The target is an HNH domain-containing protein from Pseudomonadota, possibly a single domain of it.

Target sequence: MNLLIPIHATQPVRRTDISIKSKYTAYKVDLRTDFLKKCGYCGTADYYSGGQRGFHIDHFAPKIKFAHLINEYKNLVYCCPICNLGKSDDWPGDDPKTSFLNDIGYVDPCLPLYLDHIARDKSGQIVALTNLGKYIHTKLKLNLKRRQICWLLDKMESQLQILDKIIAEDEENLELLKAFRLVTKQYLEHIGILKSE

Starting nanobody, numbered sequentially along the chain: EVQLVESGGGLVQPGGSLRLSCAASGGTISDDSMGWFRQAPGKEREFVAAIWTLMDVTAYADSVKGRFTISADNSKNTAYLQMNSLKPEDTAVYYCAKSAGTGPADWGQGTLVTVSS

Computed backbone of the complex, before any changes:
Amino acid sequence: MNLLIPIHATQPVRRTDISIKSKYTAYKVDLRTDFLKKCGYCGTADYYSGGQRGFHIDHFAPKIKFAHLINEYKNLVYCCPICNLGKSDDWPGDDPKTSFLNDIGYVDPCLPLYLDHIARDKSGQIVALTNLGKYIHTKLKLNLKRRQICWLLDKMESQLQILDKIIAEDEENLELLKAFRLVTKQYLEHIGILKSE
Amino acid sequence: EVQLVESGGGLVQPGGSLRLSCAASGGTISDDSMGWFRQAPGKEREFVAAIWTLMDVTAYADSVKGRFTISADNSKNTAYLQMNSLKPEDTAVYYCAKSAGTGPADWGQGTLVTVSS
Repeated sequence: MNLLIPIHATQPVRRTDISIKSKYTAYKVDLRTDFLKKCGYCGTADYYSGGQRGFHIDHFAPKIKFAHLINEYKNLVYCCPICNLGKSDDWPGDDPKTSFLNDIGYVDPCLPLYLDHIARDKSGQIVALTNLGKYIHTKLKLNLKRRQICWLLDKMESQLQILDKIIAEDEENLELLKAFRLVTKQYLEHIGILKSE
Repeated sequence: EVQLVESGGGLVQPGGSLRLSCAASGGTISDDSMGWFRQAPGKEREFVAAIWTLMDVTAYADSVKGRFTISADNSKNTAYLQMNSLKPEDTAVYYCAKSAGTGPADWGQGTLVTVSS
């Protein structure tokens, strides 16, 4: 049975108490916080792409088509460069309130609806669940191996932290030490894969 | 939030077997670690076994290695502890736990295992 993993363990939520700022670029710190330092679309943590400085602010309804929304916080998405460039100014029509039509377009990643279209499989690969999901998956290049590898690295790091805590309570337990070594070896192999991307 | 419910405890004679189950709801077990701990009367809670299903890694306390087997069925969102060759010193309340590493673990309510002749 294929269990599916949500792209976001915790759904990003744009704060409602945001102070109005004159330029959208001034919101980057707020977006980073609200998006939990991860890309809204693919879930990749920003430290894999230069942190806050390397990440982009995407205009969900594109700024070139909808200039009146350029500084609207509710229209901003914290995202990695690959997702931002893949989406670019693509939009299904002329209405900023209609983000998808006939299985073409996008879903705001802050909406639970996003998870109906995009998920991860057991191996950590991002998969499309619907025809709209397939459109998004293709446009944002969600099939790139780095998206899988970065997610797996974060999970292995969490496993190593858990093992380290347990080992601290039972330092001569050979089975725990072997498990730690195995996950560390896998971690280093995945780092090697990421470096060849 | 994730809820964990243990089952399968009971009274068993030395040398017997039991299978404990830990059913999870409100979250998946497929991307985190699952573990079993036990607490005998008057003693501190101790580690028994853990499984990391994403990487297929298991670990056991020395006192149970070779006798206990942890497993998971992701389709049922359930972790298991097969306990064979049970000894009176295995008598304890067994708790399952789910952890994401840096935060507090989610714990079940426990299931009592009594090994007595």

All structures and binding outcomes described here are computational predictions, not measurements.

Step 1 combines W52→D, L54→E, M55→R and V57→I in the binder's CDR2. W52 lies against target Q159 and L163, L54 against W151 and K155, and M55 against M156 and Q186, while V57 grazes A179, L182 and V183. The variant's predicted grip on the target loosens, and the starting design remains the running best. No reliable binding mode emerges, plausibly because three charges now face a largely nonpolar helical surface.

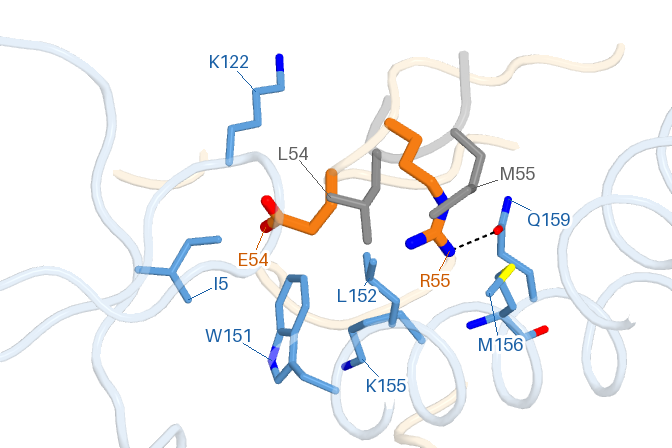
Binder substitutions M55→R and L54→E near target W151, K155 and M156, with old side chains gray, new ones orange and target residues blue. Here and below, any dashes link polar atoms that lie close in one sampled model; the description keeps to bonds found in a majority of the models.

Step 2 makes T28→I in CDR1, where the threonine has no consistent contact with the target. The computed affinity is about the same, and the substitution is not kept. Isoleucine reaches target loop residue I5, but this contact is apparently too peripheral to matter.

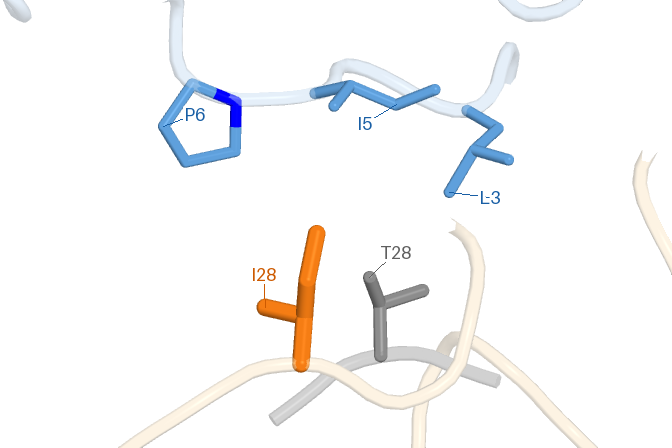
T28→I beside target L3, I5 and P6.

Step 3 tests W52→F alone, changing the ring that rests on target Q159 and L163. Engagement with the target likely intensifies, and the variant becomes the running best. Phenylalanine keeps both contacts and adds target I162, suggesting that the smaller, wholly nonpolar ring sits more snugly on the helix.

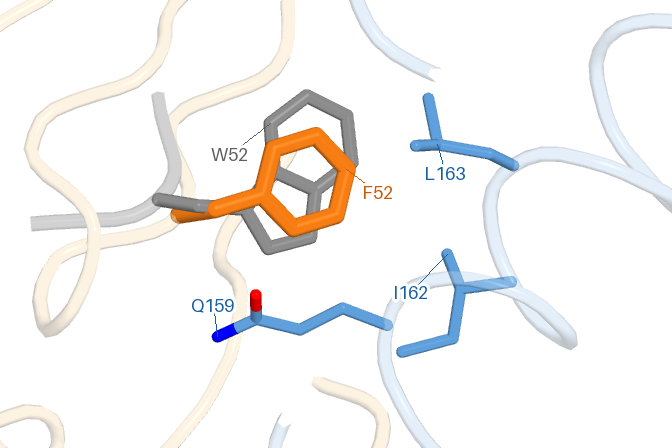
W52→F with target Q159, I162 and L163.

Step 4 introduces F52→T, replacing the ring that spans target Q159, I162 and L163. The modelled complex seems far more loosely bound, so F52 stays. The binder has no dependable placement, probably because a short, polar side chain cannot cover this patch.

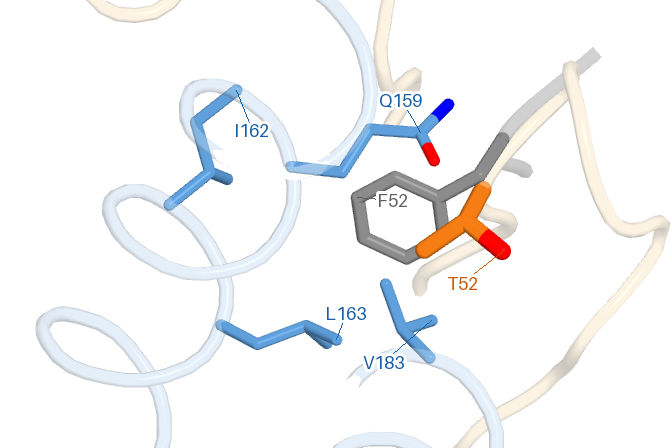
F52→T with target Q159, I162, L163 and V183.

Step 5 makes M55→Q in CDR2, where methionine touches target M156 and Q186. The substitution is predicted to favor complex formation and joins the running best. Glutamine hydrogen-bonds to target Q159 and Q186 and lies against L182 and V183. Its amide seems to suit the two glutamines, which methionine serves poorly as a hydrogen-bond partner. Nearby, binder L54 trades target W151 for L152, and F52 loses I162.

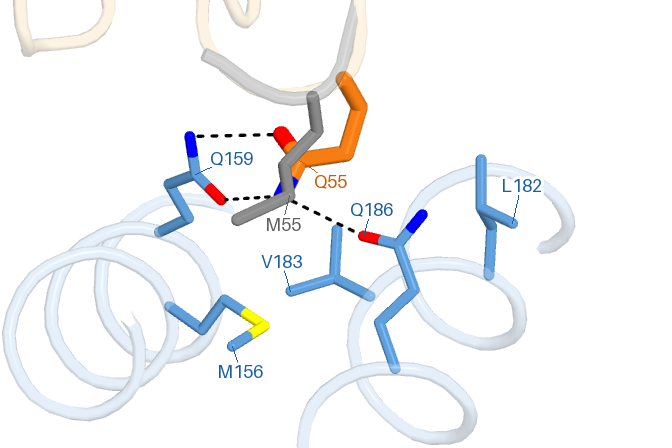
M55→Q among target Q159, L182, V183 and Q186.

Step 6 combines S33→A in CDR1, Q55→M, and T102→S in CDR3. S33 brushes target I162, Q55 bonds to Q159 and Q186, and T102 has a backbone hydrogen bond with Q161. The modelled grip loosens, and the set is dropped. A33 and S102 behave much like their predecessors, whereas M55 touches only target M156. Loss of the glutamine's hydrogen bonds is the likeliest cause, in line with step 5.

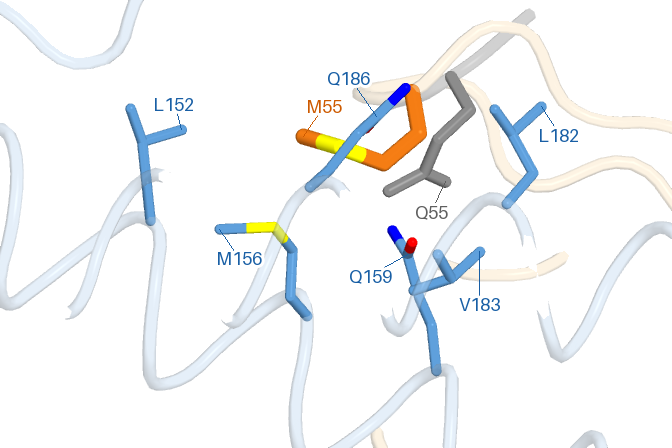
Q55→M near target M156, Q159 and Q186.

Step 7 tests L54→T in CDR2, where leucine currently rests on target L152. The predicted affinity is much lower, and L54 is retained. Threonine touches target W151 instead, while binder Q55 loses V183 and framework F37 loses I166. The site appears to need leucine's longer nonpolar side chain, consistent with step 1, which included a glutamate here.

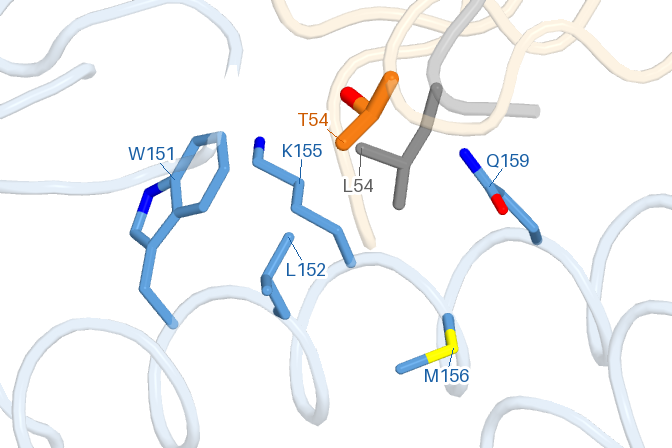
L54→T near target W151, L152 and K155.

Step 8 isolates T102→S, at the residue with a backbone hydrogen bond to target Q161. Predicted engagement remains roughly steady, and the running best is unchanged. Serine only skims Q161, so neither that bond nor threonine's methyl group seems important here. This further implicates the other substitutions of step 6.

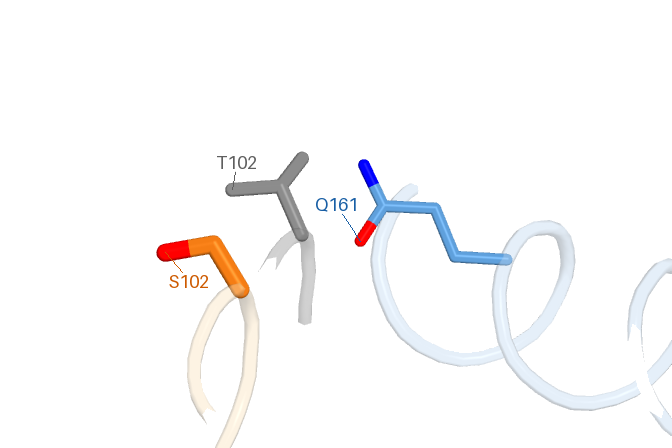
T102→S beside target Q161.

Step 9 brings together D32→A, T53→W, A100→R and T102→S, across all three CDRs. D32 grazes target S158, T53 and A100 have no regular partners, and T102 has its backbone bond with Q161. The modelled complex seems more tightly bound, and all four enter the running best. W53 lies against target I5 and W151, R100 forms a backbone hydrogen bond with S158, and A32 and S102 make no lasting contact. Binder S33 also gains a hydrogen bond to target Q159, and binder D56 a salt bridge to K122. Since T102→S alone was neutral, the gain probably involves the other three, whose shares are unresolved.

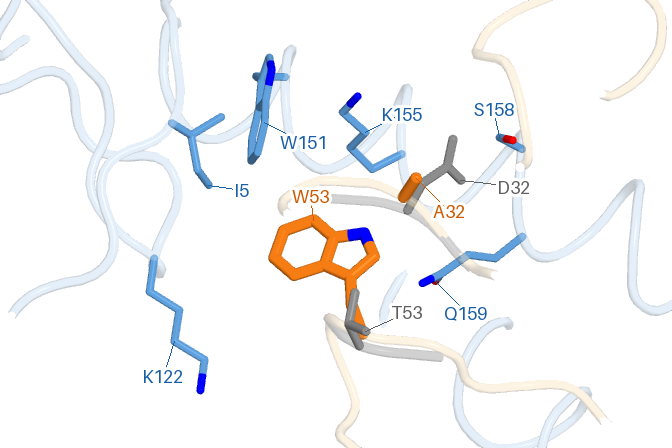
T53→W and D32→A near target I5, W151, K155 and S158.

Step 10 pairs W53→V with P104→F. W53 touches target I5 and W151, whereas P104, in CDR3, has no steady partner. The pair is predicted to favor complex formation, and both are carried forward. The binder shifts position: V53 makes no consistent contact, F104 meets target I162, F52 gains V183, and L54 moves from L152 back to W151 and K155. Better coverage of the nonpolar helical surface may explain the gain, although neither substitution can be credited separately.

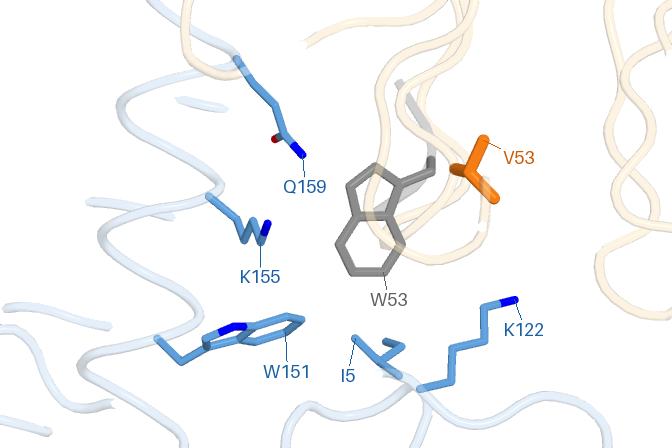
W53→V near target I5, W151 and K155.

Step 11 applies S30→F, L54→R, S102→L and F104→T. S30, in CDR1, touches target I5, L54 touches W151 and K155, and F104 touches I162. S102 hydrogen-bonds to Q161 and has a backbone bond with K165. The predicted grip loosens sharply, and none is kept. No credible binding arrangement is found. An arginine beside target K155 and removal of the ring from I162 are both plausible causes.

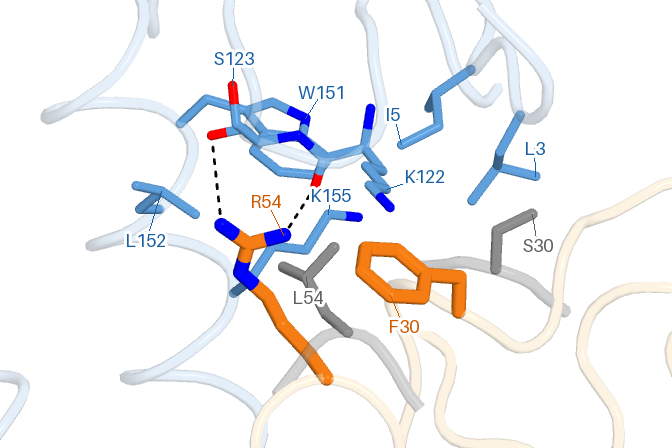
L54→R and S30→F near target I5, K122, W151 and K155.

Step 12 combines D31→Y, F52→L, S102→A and F104→R. D31, in CDR1, lies against target I5, W151 and K155 and forms a salt bridge with K155. F52 covers Q159, L163 and V183, S102 bonds to Q161 and K165, and F104 rests on I162. The computed affinity is far lower, so the running best stands. In a shifted pose, Y31 bonds to the backbone of target K122 but lacks the salt bridge, L52 retains only L163, A102 has a backbone bond with Q161, and R104 hardly reaches I162. Binder L54 also loses W151 and K155. These losses together probably outweigh the new contacts.

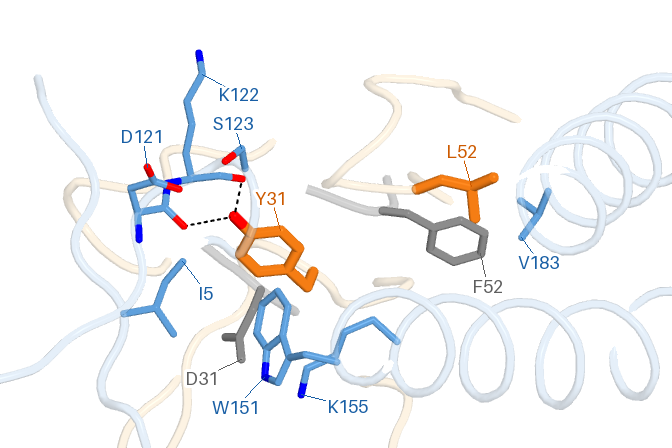
D31→Y and F52→L with target K122, W151, K155 and V183.

Step 13 makes F52→W alone, exchanging the ring that contacts target Q159, L163 and V183. Predicted engagement fades markedly, and phenylalanine stays. Tryptophan keeps Q159 and L163 but misses V183. That single loss hardly explains so large a drop, but together with steps 3 and 4 the result suggests a site sized for phenylalanine.

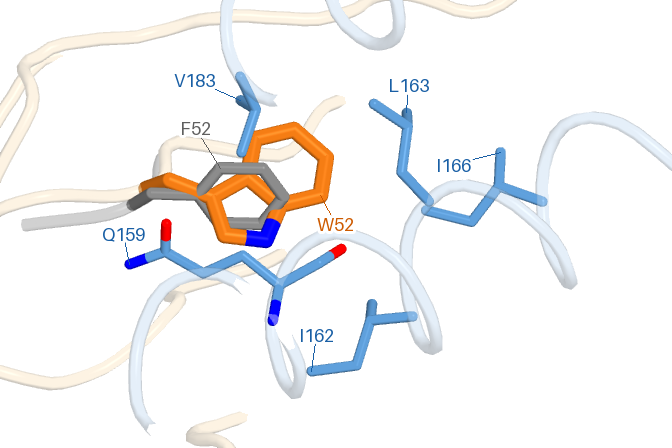
F52→W with target Q159, L163 and V183.

Step 14 pairs G101→D with F104→I in CDR3. G101 lightly touches target S158 and I162, and F104 lies on I162. The modelled complex seems more loosely bound, and the pair is discarded. D101 forms a salt bridge with target K38, but I104 has no stable contact, and binder S102 loses its bonds to Q161 and K165. The new charge pair apparently cannot compensate for the loop's reduced contact with the helix.

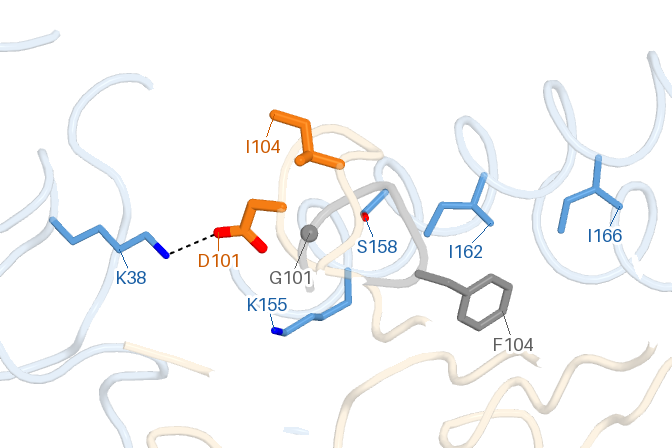
G101→D and F104→I with target K38, S158 and I162.

Step 15 tests T28→Y, where threonine now skims target L3 and P6. The substitution likely disfavors complex formation in the model and is not adopted. Tyrosine settles against P6, while binder F52 loses target V183. A bulky ring at this edge may nudge the binder off a better contact, which the smaller isoleucine of step 2 seemingly avoids.

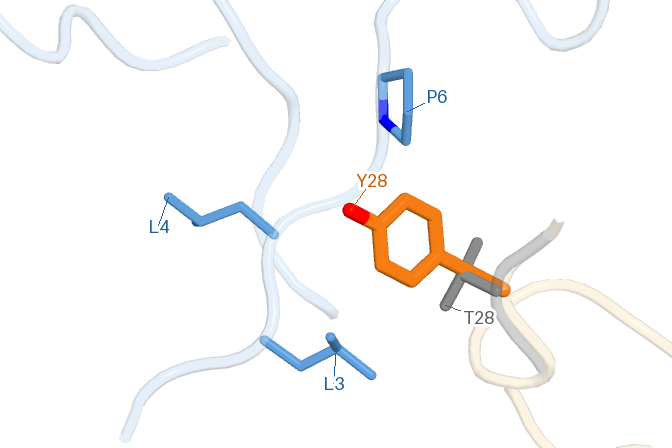
T28→Y beside target L3, L4 and P6.

Step 16 combines S33→A, S102→A and G103→R. S33 grazes target Q159 and I162, S102 bonds to Q161 and K165, and G103 grazes I162 and K165. The predicted grip tightens, and the variant becomes the running best. A102 lies against target S158 and Q161 and preserves the backbone bond with K165, while A33 and R103 make only marginal contact. Alanine may fit the helix more closely, but the contacts do not clearly explain the gain or assign it to one substitution.

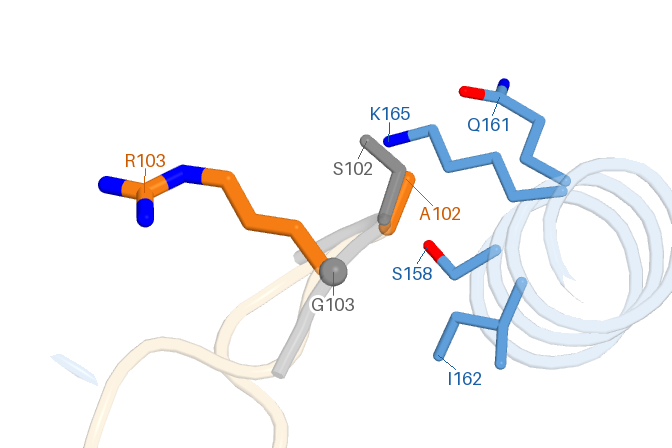
S102→A and G103→R with target S158, Q161, I162 and K165.

This variant is the best overall and is predicted to bind far better than the start, with a confidently modelled interface. Its net substitutions are D32→A, S33→A, W52→F, T53→V, M55→Q, A100→R, T102→A, G103→R and P104→F.

Final sequence: EVQLVESGGGLVQPGGSLRLSCAASGGTISDAAMGWFRQAPGKEREFVAAIFVLQDVTAYADSVKGRFTISADNSKNTAYLQMNSLKPEDTAVYYCAKSRGARFADWGQGTLVTVSS

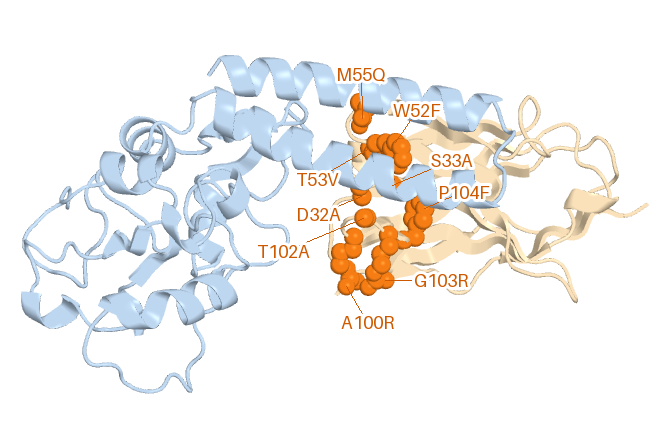
The whole final complex, with the target pale blue, the binder pale orange and side chains that differ from the start as orange spheres.

The predictions favor a binder that covers the target's helical surface with well-fitted nonpolar groups and supplies polar partners at selected points. The clearest preferences lie in CDR2: phenylalanine at 52 against target Q159, I162, L163 and V183; leucine at 54 against W151 and K155; and glutamine at 55, hydrogen-bonded to Q159 and Q186. Evidence from combined substitutions also supports phenylalanine at binder 104 over target I162, a small residue at 102 beside S158 and Q161, and aspartate at 31 paired with K155. Binder framework residues F47, on target I166 and L176, and Y60, with a backbone bond to N173, extend the interface but were never varied.

The predictions argue against tryptophan or threonine at binder position 52, threonine at 54, methionine at 55 and tyrosine at 28. Charged residues at 52, 54 or 55, and replacements of F104, occur only in combinations with weaker predicted binding. A new peripheral contact or salt bridge appears to be a poor trade for any loss of packing on the target's helices.